# Computed Substitutions in a Minibinder for the Iron Donor Protein CyaY

## Target, site and starting design

The target is the iron donor protein CyaY from Alphaproteobacteria, the bacterial relative of frataxin; the sequence used may be a single domain of it. The binder is a 64-residue minibinder. Every structure and every outcome below is computed, and none has been measured.

Target sequence: MKDNLKNIAQKTLDDFFSLIEENYEEFDVDFEEEVLKFEKDDQIYILSFHEPTSQIWLSSPISGAHHFELKDKNNSKSWFSTRDLKLNLYDLILNEINK

Starting binder sequence: MNMSLEEVEEKFPEYSEEIKEFLEKQGETSEAKKMAFFMMVWHYAKAKGISFEEALEILKKEAQ

This is the structural model for those sequences.
């Protein structure tokens, strides 16, 4: 169970690494020890998986700290904020870095 | 880069040790993940307009 969730989280981080590296050249991207960091100027985004809570954690220089849990809705699995059940991980990041 | 994560940690060494101890109690020994949590507290404090100490207490509670 935990290994499957960790694998799903790892793939999510891998997907973001590829997305940022390929499409957002203004960002410097580092992926070490299961922590994805991408930054431009003084703005640093950090994405990681926290095993004890089974959450993806996001640190945003704009919106602060977010915890995401994997949810199964409409036969689709997505990461949603624990504080705002309508806030999707992909939407939050893309809305912020596309501005 | 104006300020590295290392520079941030040097500015707030007392909180860096507290974060290290907290995460080690959860079985997390990765230096990258310790830095990630430190930056999460920093960003949360700025976004909410509260002190680093207040943000740290909130995020520690949520991480349990």
């Amino acid at each position: 169970m935990k290994d499957n969730l960790k694998n799903i989280a790892q793939k999510t981080l891998d997907d973001f690494f590829s997305l940022i590296e390929e499409n957002y050249e203004e960002f410097d991207v580092d992926f070490e020890e299961e922590v994805l960091k991408f930054e431009k100027d003084d703005q640093i985004y950090i994405l990681s998986f926290h095993e004890p809570t089974s959450q993806i954690w996001l640190s945003s220089p704009i919106s602060g700290a977010h915890h995401f849990e994997l949810k199964d809705k409409n036969n689709s699995k997505s990461w949603f904020s624990t504080r705002d059940l309508k806030l999707n991980l992909y939407d939050l990041i893309l809305n912020e870095i596309n501005k | 880069m104006n300020m590295s994560l290392e520079e941030v940690e040097e500015k707030f060494p007392e909180y860096s040790e507290e974060i290290k101890e907290f995460l080690e109690k959860q079985g997390e020994t990765s230096e990258a993940k310790k830095m990630a949590f430190f930056m999460m507290v920093w960003h949360y404090a700025k976004a909410k307009g509260i002190s680093f100490e207040e943000a740290l207490e909130i995020l520690k509670k949520e991480a349990q």

The site is mostly an exposed sheet surface. Target strand residues V35, I44, I46, W57 and A65 give it a largely nonpolar floor, with H67 at one side. Acidic E32, E33, E34 and D42 line part of the rim, R83 supplies a positive charge elsewhere, and a short helical stretch (E51, P52, T53) and the loop S60 to G64 complete it.

The binder covers this surface mainly with helix 3. There, F37 and M40 meet target W57, M39 meets I46, H43 hydrogen-bonds to S59, and K33 forms a salt bridge with E34. Helix 4 adds L59 against A65, A63 against W57, and E62 in a salt bridge with R83. Each variant below is compared with the best design so far, which at first is this starting design.

## Variant 1: F37V and A63I

When F37V and A63I are modeled together, the complex with the target is predicted to be destabilized. Both positions face target W57, F37 from helix 3 and A63 from helix 4. V37 still touches W57, and I63 touches both W57 and H67, so no contact is lost outright. A likely reason is that valine offers the tryptophan a smaller, non-aromatic surface, though the pair does not separate the two effects. The starting design stays in place.

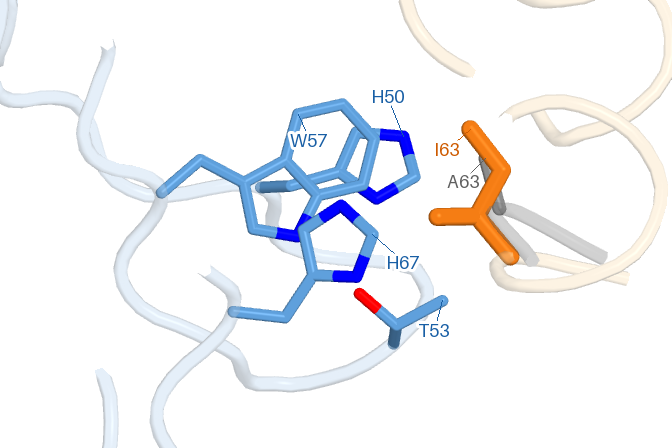
Close-up of A63I, with the old side chain in gray, the new one in orange and target residues H50, T53, W57 and H67 in blue. Only one of the repeated predictions is pictured each time, with dashes for its possible hydrogen bonds; the description keeps to bonds found in a majority of the models.

## Variant 2: A47V and E62D

The A47V and E62D variant is predicted to bind about as strongly as the best design so far. On helix 3, A47 only grazes the target loop at I62, S63 and G64; V47 sits more firmly against S63 and G64. On helix 4, D62 keeps the salt bridge with R83 but loses E62's contact with H67. Nearby, K33 shifts from V35 toward E34, and H43 loses G64. Aspartate carries the same charge as glutamate, which probably helps explain the small effect. Neither substitution is carried forward.

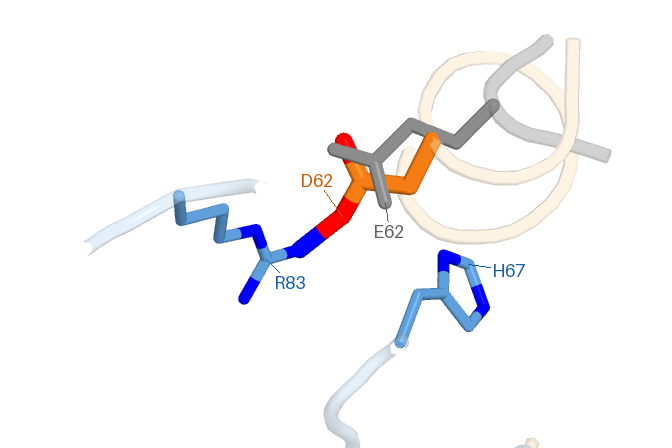
Close-up of E62D with target residues H67 and R83.

## Variant 3: M39A and E62D

Should M39A and E62D be adopted, the target is predicted to be held more weakly. M39, on helix 3, rests against target I46, and its backbone hydrogen-bonds to S59. A39 is left with only slight contact with either. D62 keeps both the R83 salt bridge and the H67 contact. The loss probably reflects the missing methionine bulk over I46, since E62D also occurs in the previous variant, where little changes. That comparison is suggestive, not proof. The starting design remains the reference.

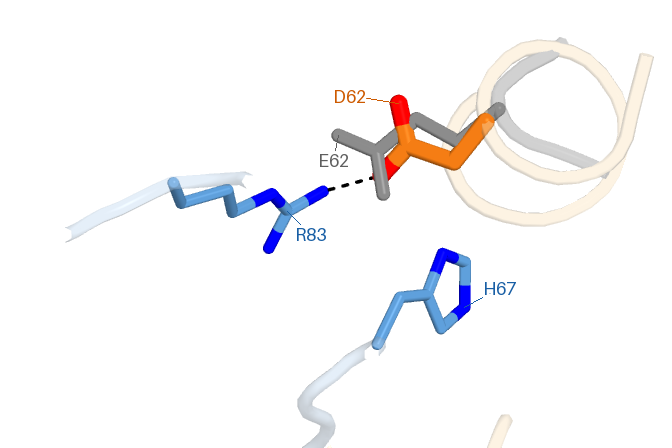
Close-up of E62D, here modeled alongside M39A, with target residues H67 and R83.

## Variant 4: A32P and Y44S

Change: A32P with Y44S. Predicted effect on the binder's hold on the target: much looser. A32 opens helix 3, touching target E33 and V35 and hydrogen-bonding to E33 through its backbone. Y44, further along the helix, lies against A65. The model finds no reliable placement for the altered binder, so contacts cannot show which substitution does the damage. Both are dropped.

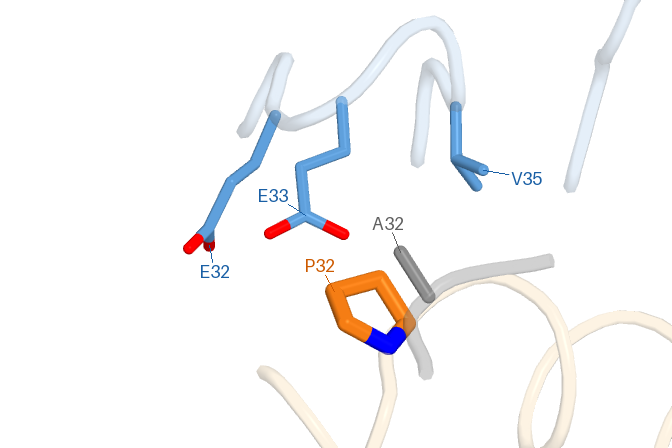
Close-up of A32P with target residues E32, E33 and V35.

## Variant 5: H43S and A63L

Assessed together, H43S and A63L give a binder predicted to underperform the best design so far. H43 on helix 3 hydrogen-bonds to S59 and fills space beside S60, P61 and G64. S43 loses all of that, keeping a faint touch on I44. L63 holds W57 and adds H67, yet the whole binder shifts, and N2 no longer sits snugly against D42. Serine is probably too small to replace the histidine here, but the larger residue at 63 may contribute. The starting design is retained.

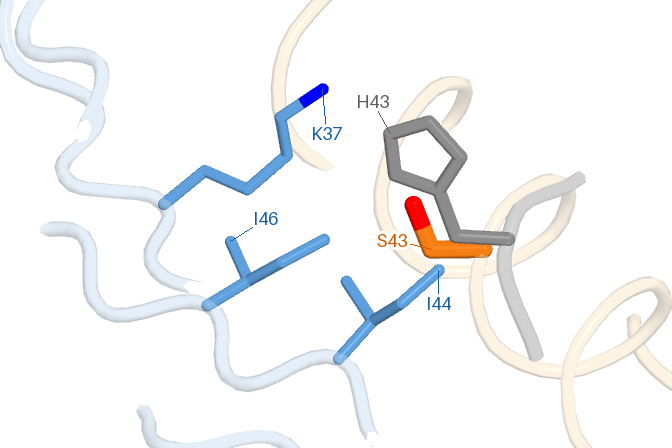
Close-up of H43S, the old binder laid onto the new pose, with target residues K37, I44 and I46.

## Variant 6: L5I and L59P

When L5I and L59P are modeled together, the complex is predicted to be strongly destabilized. L5, on helix 1, makes only fleeting contact with target K37 and I46, while L59, on helix 4, rests against A65. No dependable pose emerges for the variant. Proline tends to disrupt a helix when placed within one, which makes L59P the likelier culprit, though L5I is not tested alone. Neither change is kept.

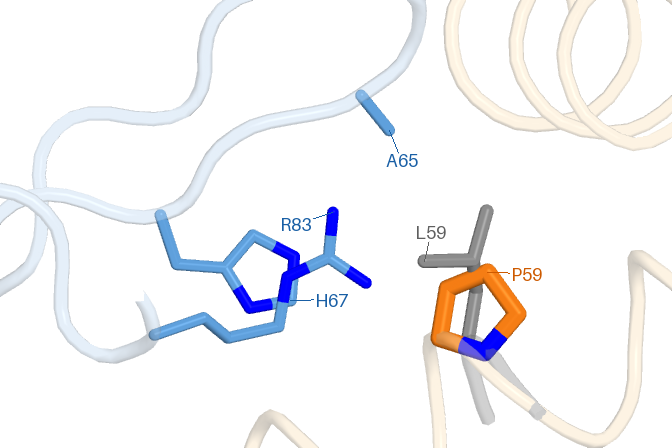
Close-up of L59P with target residues A65, H67 and R83.

## Variant 7: F37I and H43S

The F37I and H43S variant is predicted to bind less strongly than the best design so far. F37 supplies an aromatic face to target W57, and H43 hydrogen-bonds to S59 beside the S60 to G64 loop. Isoleucine is nonpolar but not aromatic, and serine is much smaller than histidine; either loss may contribute. The modeled placement is too uncertain to say what either new side chain touches, or which matters more. The starting design carries on.

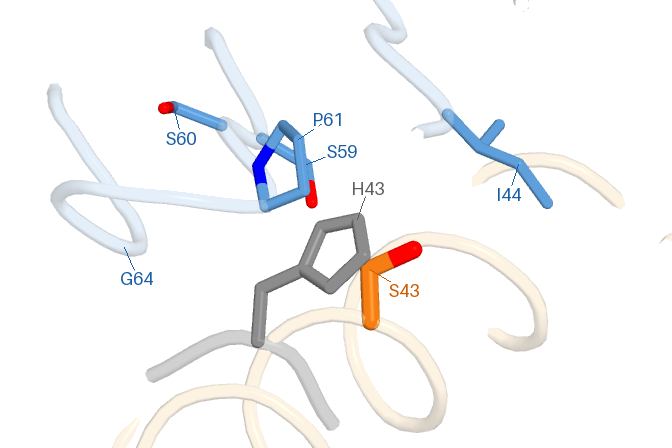
Close-up of H43S with target residues I44, S59, S60, P61 and G64.

## Variant 8: K33I and E62M

Should K33I and E62M be adopted, the target is predicted to be held far more weakly. K33, on helix 3, forms a salt bridge with target E34 and hydrogen-bonds to the backbone of F49. E62, on helix 4, forms another salt bridge with R83. Both replacements are uncharged, so neither bridge can form, which is a probable reason for the loss. The model yields no trustworthy pose to examine further. Both substitutions are set aside.

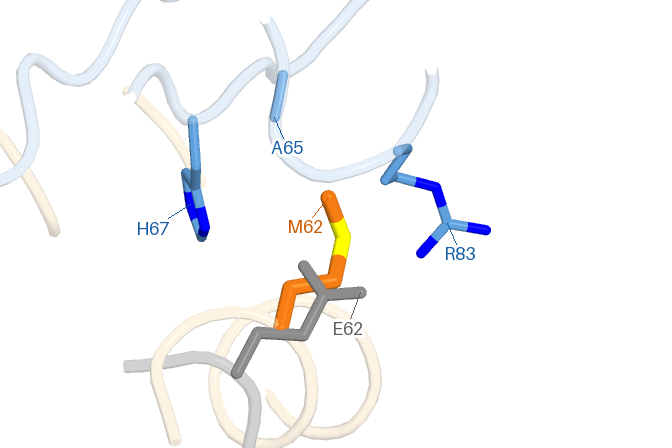
Close-up of E62M with target residues A65, H67 and R83.

## Variant 9: Y44K and E62T

Change: Y44K with E62T. Predicted effect on the binder's hold on the target: looser. K44 still lies against A65, as Y44 does, but brings a positive charge near R83. T62 gains a hydrogen bond to H67 and gives up the salt bridge with R83. The two substitutions together leave R83 facing a like charge without its acidic partner, a plausible cause of the loss. The best design so far is unchanged.

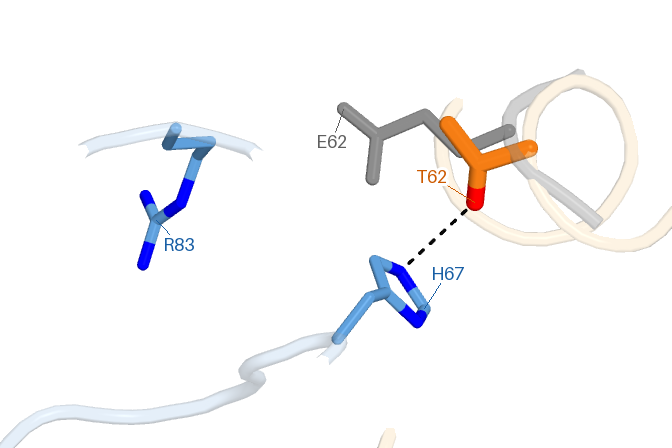
Close-up of E62T with target residues H67 and R83.

## Variant 10: M40R and A47G

Assessed together, M40R and A47G give a binder predicted to fall far short of the best design so far. M40 sits mid-helix 3 over W57, A65 and H67, with a backbone hydrogen bond to S59; A47 lies near the S63 and G64 loop. Arginine would bring charge to a largely nonpolar patch, and glycine can loosen a helix. Either could be responsible, and no reliable pose is available to decide. Neither is retained.

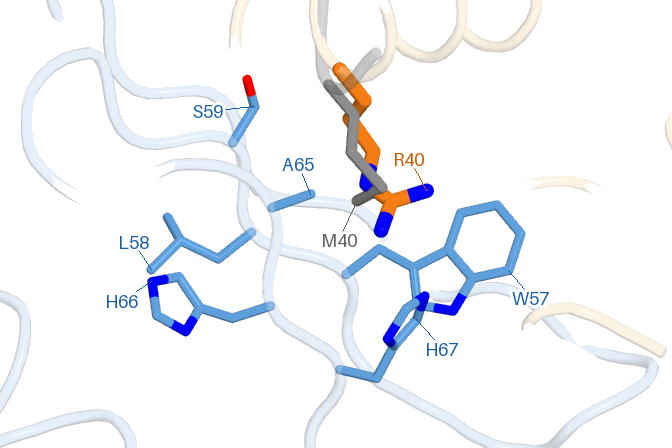
Close-up of M40R with target residues W57, L58, S59, A65, H66 and H67.

## Variant 11: F37R and A63F

When F37R and A63F are modeled together, the complex is predicted to be strongly destabilized. Both positions touch W57 in the starting design. R37 replaces an aromatic ring with a charged chain, while F63 puts a large ring where a small alanine sits. Crowding at 63 or the loss of the ring at 37 may explain the result, but the binder has no confident placement and the two cannot be separated. The starting design stands.

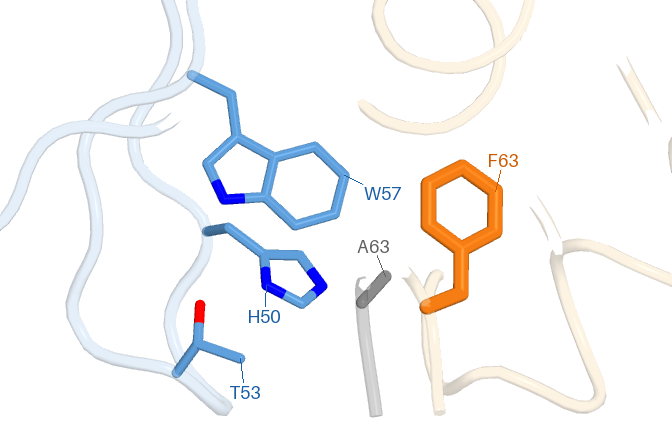
Close-up of A63F with target residues H50, T53 and W57.

## Variant 12: F37M and A63D

The F37M and A63D variant is predicted to bind less strongly than the best design so far. M37 makes only light contact with W57, where F37 rests firmly against it. D63 stays against W57 and gains a hydrogen bond to H50. That new bond does not rescue the pair, and the weakened contact at 37 is a likely reason. Neither substitution goes forward.

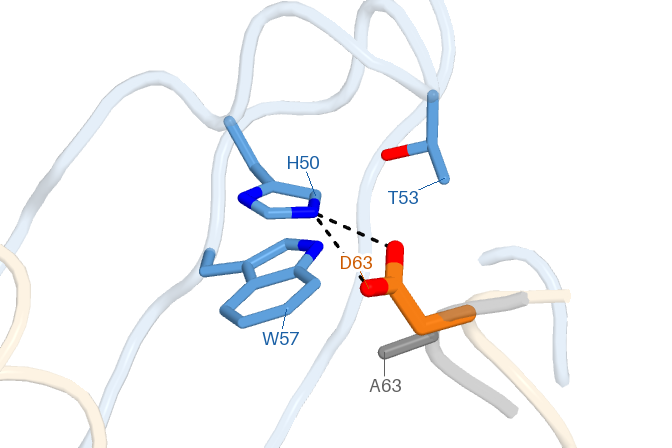
Close-up of A63D with target residues H50, T53 and W57.

## Variant 13: A32Q and E62K

Should A32Q and E62K be adopted, the target is predicted to be held more weakly. Q32 keeps contact with E33 and V35 and hydrogen-bonds to E32, but the backbone hydrogen bond to E33 disappears. K62 still touches H67, yet it has the same charge as R83, so the salt bridge is gone; K48 also comes near R83. This charge reversal probably accounts for much of the loss. The starting design is kept.

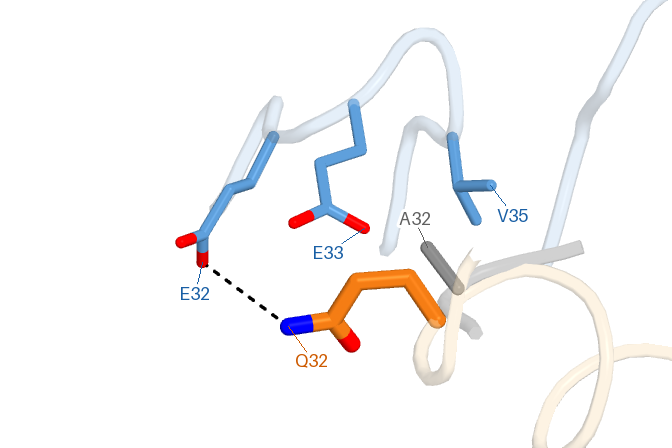
Close-up of A32Q with target residues E32, E33 and V35.

## Variant 14: A32M and A63D

Change: A32M with A63D. Predicted effect on the binder's hold on the target: looser. M32 continues to touch E33 and V35 but loses the backbone hydrogen bond to E33. D63 again keeps W57 and gains a hydrogen bond to H50. The contacts alone do not clearly explain the result, and the two substitutions cannot be told apart. The best design so far does not change.

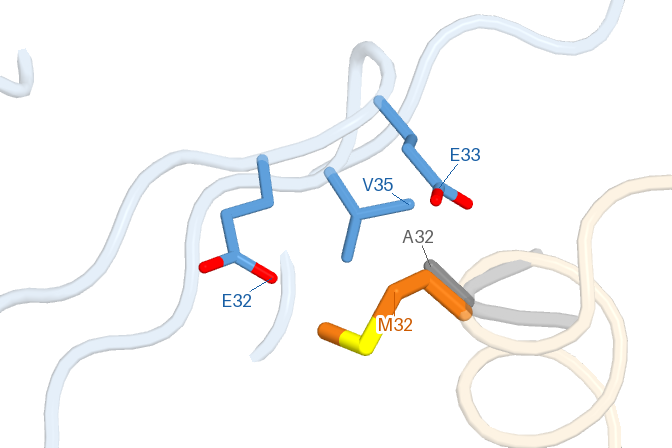
Close-up of A32M with target residues E32, E33 and V35.

## Variant 15: Y44Q and E62Y

Assessed together, Y44Q and E62Y give a binder predicted to perform about like the best design so far. Q44 merely brushes G64 and A65. Y62 loses the salt bridge but lies against both H67 and R83, so its broad aromatic side chain may offset the missing charge. Elsewhere, M39 loses its backbone hydrogen bond to S59, while H43 gains I44. Neither substitution is carried forward.

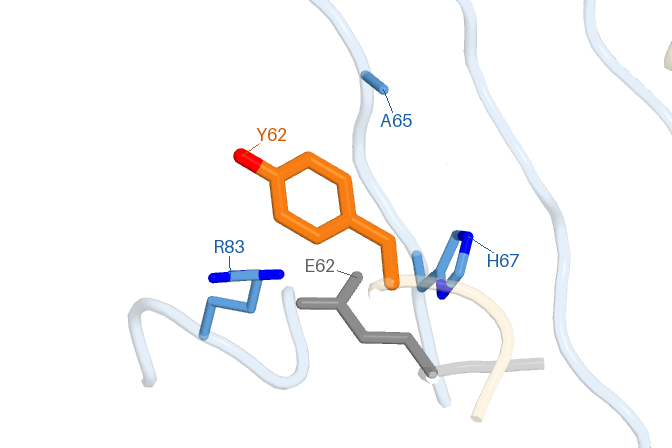
Close-up of E62Y with target residues A65, H67 and R83.

## Variant 16: K25E and A32P

When K25E and A32P are modeled together, the complex is predicted to be stabilized. K25, on helix 2, has no steady target contact before or after. P32 touches E32, E33 and V35, one residue more than A32, although the backbone hydrogen bond to E33 is lost. Proline is often well accepted at the start of a helix, which may help, but K25E is not isolated. Both substitutions are carried forward, and this becomes the best design so far.

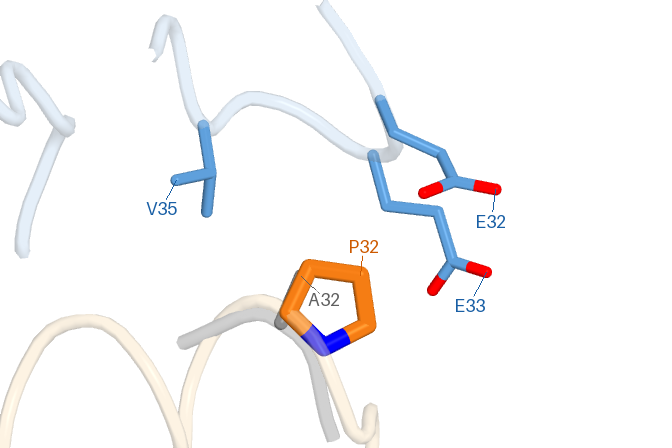
Close-up of A32P, here modeled alongside K25E, with target residues E32, E33 and V35.

## Variant 17: L5E and Y44A

The L5E and Y44A variant is predicted to bind much more strongly than the best design so far. L5, on helix 1, has no steady target contact, whereas E5 lies against K37 and forms a salt bridge with it. A44 only skims G64 and A65, giving up most of the tyrosine's contact. The new pairing of opposite charges is the likeliest source of the gain, though a benefit from Y44A cannot be excluded. Both join K25E and A32P in the new best design so far.

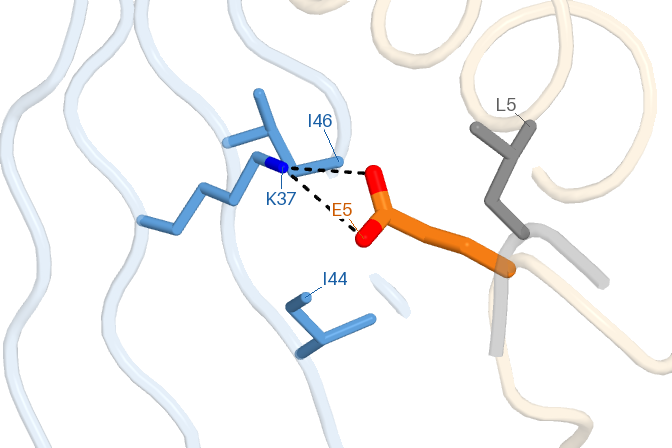
Close-up of L5E with target residues K37, I44 and I46.

## Variant 18: M1N and L59E

Should M1N and L59E be adopted, the target is predicted to be held about equally tightly. Residue 1, in the leading loop, has no steady target contact either way. E59 trades L59's contact with A65 for a hydrogen bond to H67 and a salt bridge with R83. Since E62 already pairs with R83, a second acid may add little. Neither substitution is adopted.

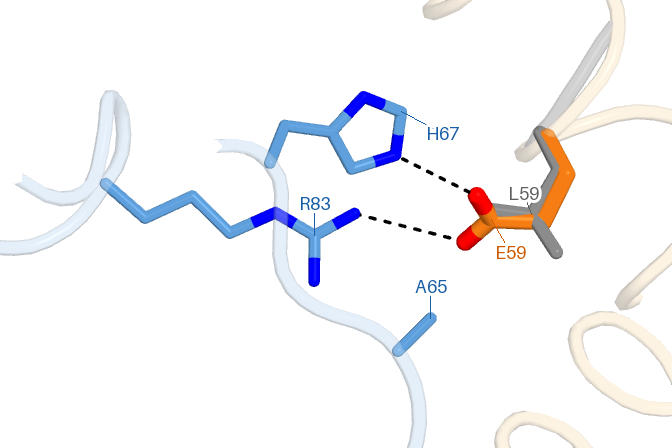
Close-up of L59E with target residues A65, H67 and R83.

## The final design

The best design overall carries L5E, K25E, A32P and Y44A. It is predicted to bind far more strongly than the starting design, with a confidently modeled interface.

Final binder sequence: MNMSEEEVEEKFPEYSEEIKEFLEEQGETSEPKKMAFFMMVWHAAKAKGISFEEALEILKKEAQ

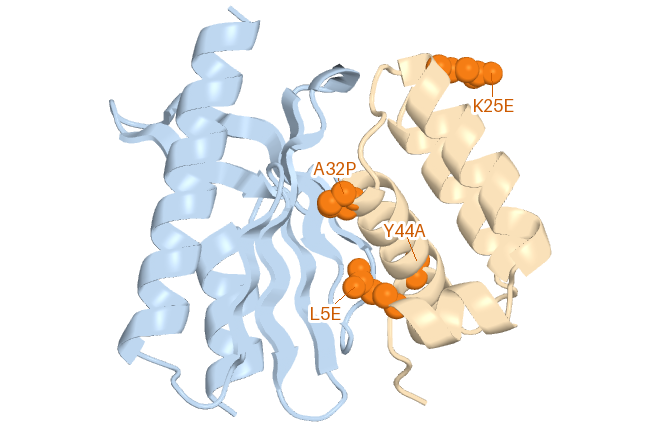
The whole final complex, with the target in pale blue, the binder in pale orange and the side chains that differ from the start as orange spheres.

## What this target wants from a binder

The predictions favor a nonpolar center on helix 3. At position 37, facing W57, phenylalanine outlasts valine, isoleucine, methionine and arginine, although each was tried with a second substitution. Methionines at 39 and 40 suit the surface around I46, W57 and A65; alanine at 39 and arginine at 40 both appear in variants predicted to be weaker. H43 seems worth keeping for its reach to S59 and the neighboring loop, since serine appears there in two losing pairs.

Around this center, charge should complement the target. The predictions favor a glutamate at 5 to meet K37, a lysine at 33 to meet E34, and an acid at 62 to meet R83. Tyrosine at 62 may also be tolerated, while lysine, threonine and methionine occur only in variants predicted to be weaker.

Size and backbone matter too. Position 63 appears to prefer a small alanine, as isoleucine, leucine, phenylalanine and aspartate all accompany losses. Proline is favored at 32 alongside K25E but not alongside Y44S, so its value may depend on its partners; proline at 59, within helix 4, is best avoided. Position 44 tolerates alanine in the best design, so a large side chain there does not look essential. Because the substitutions were always paired, these preferences remain inferences to be tested one at a time.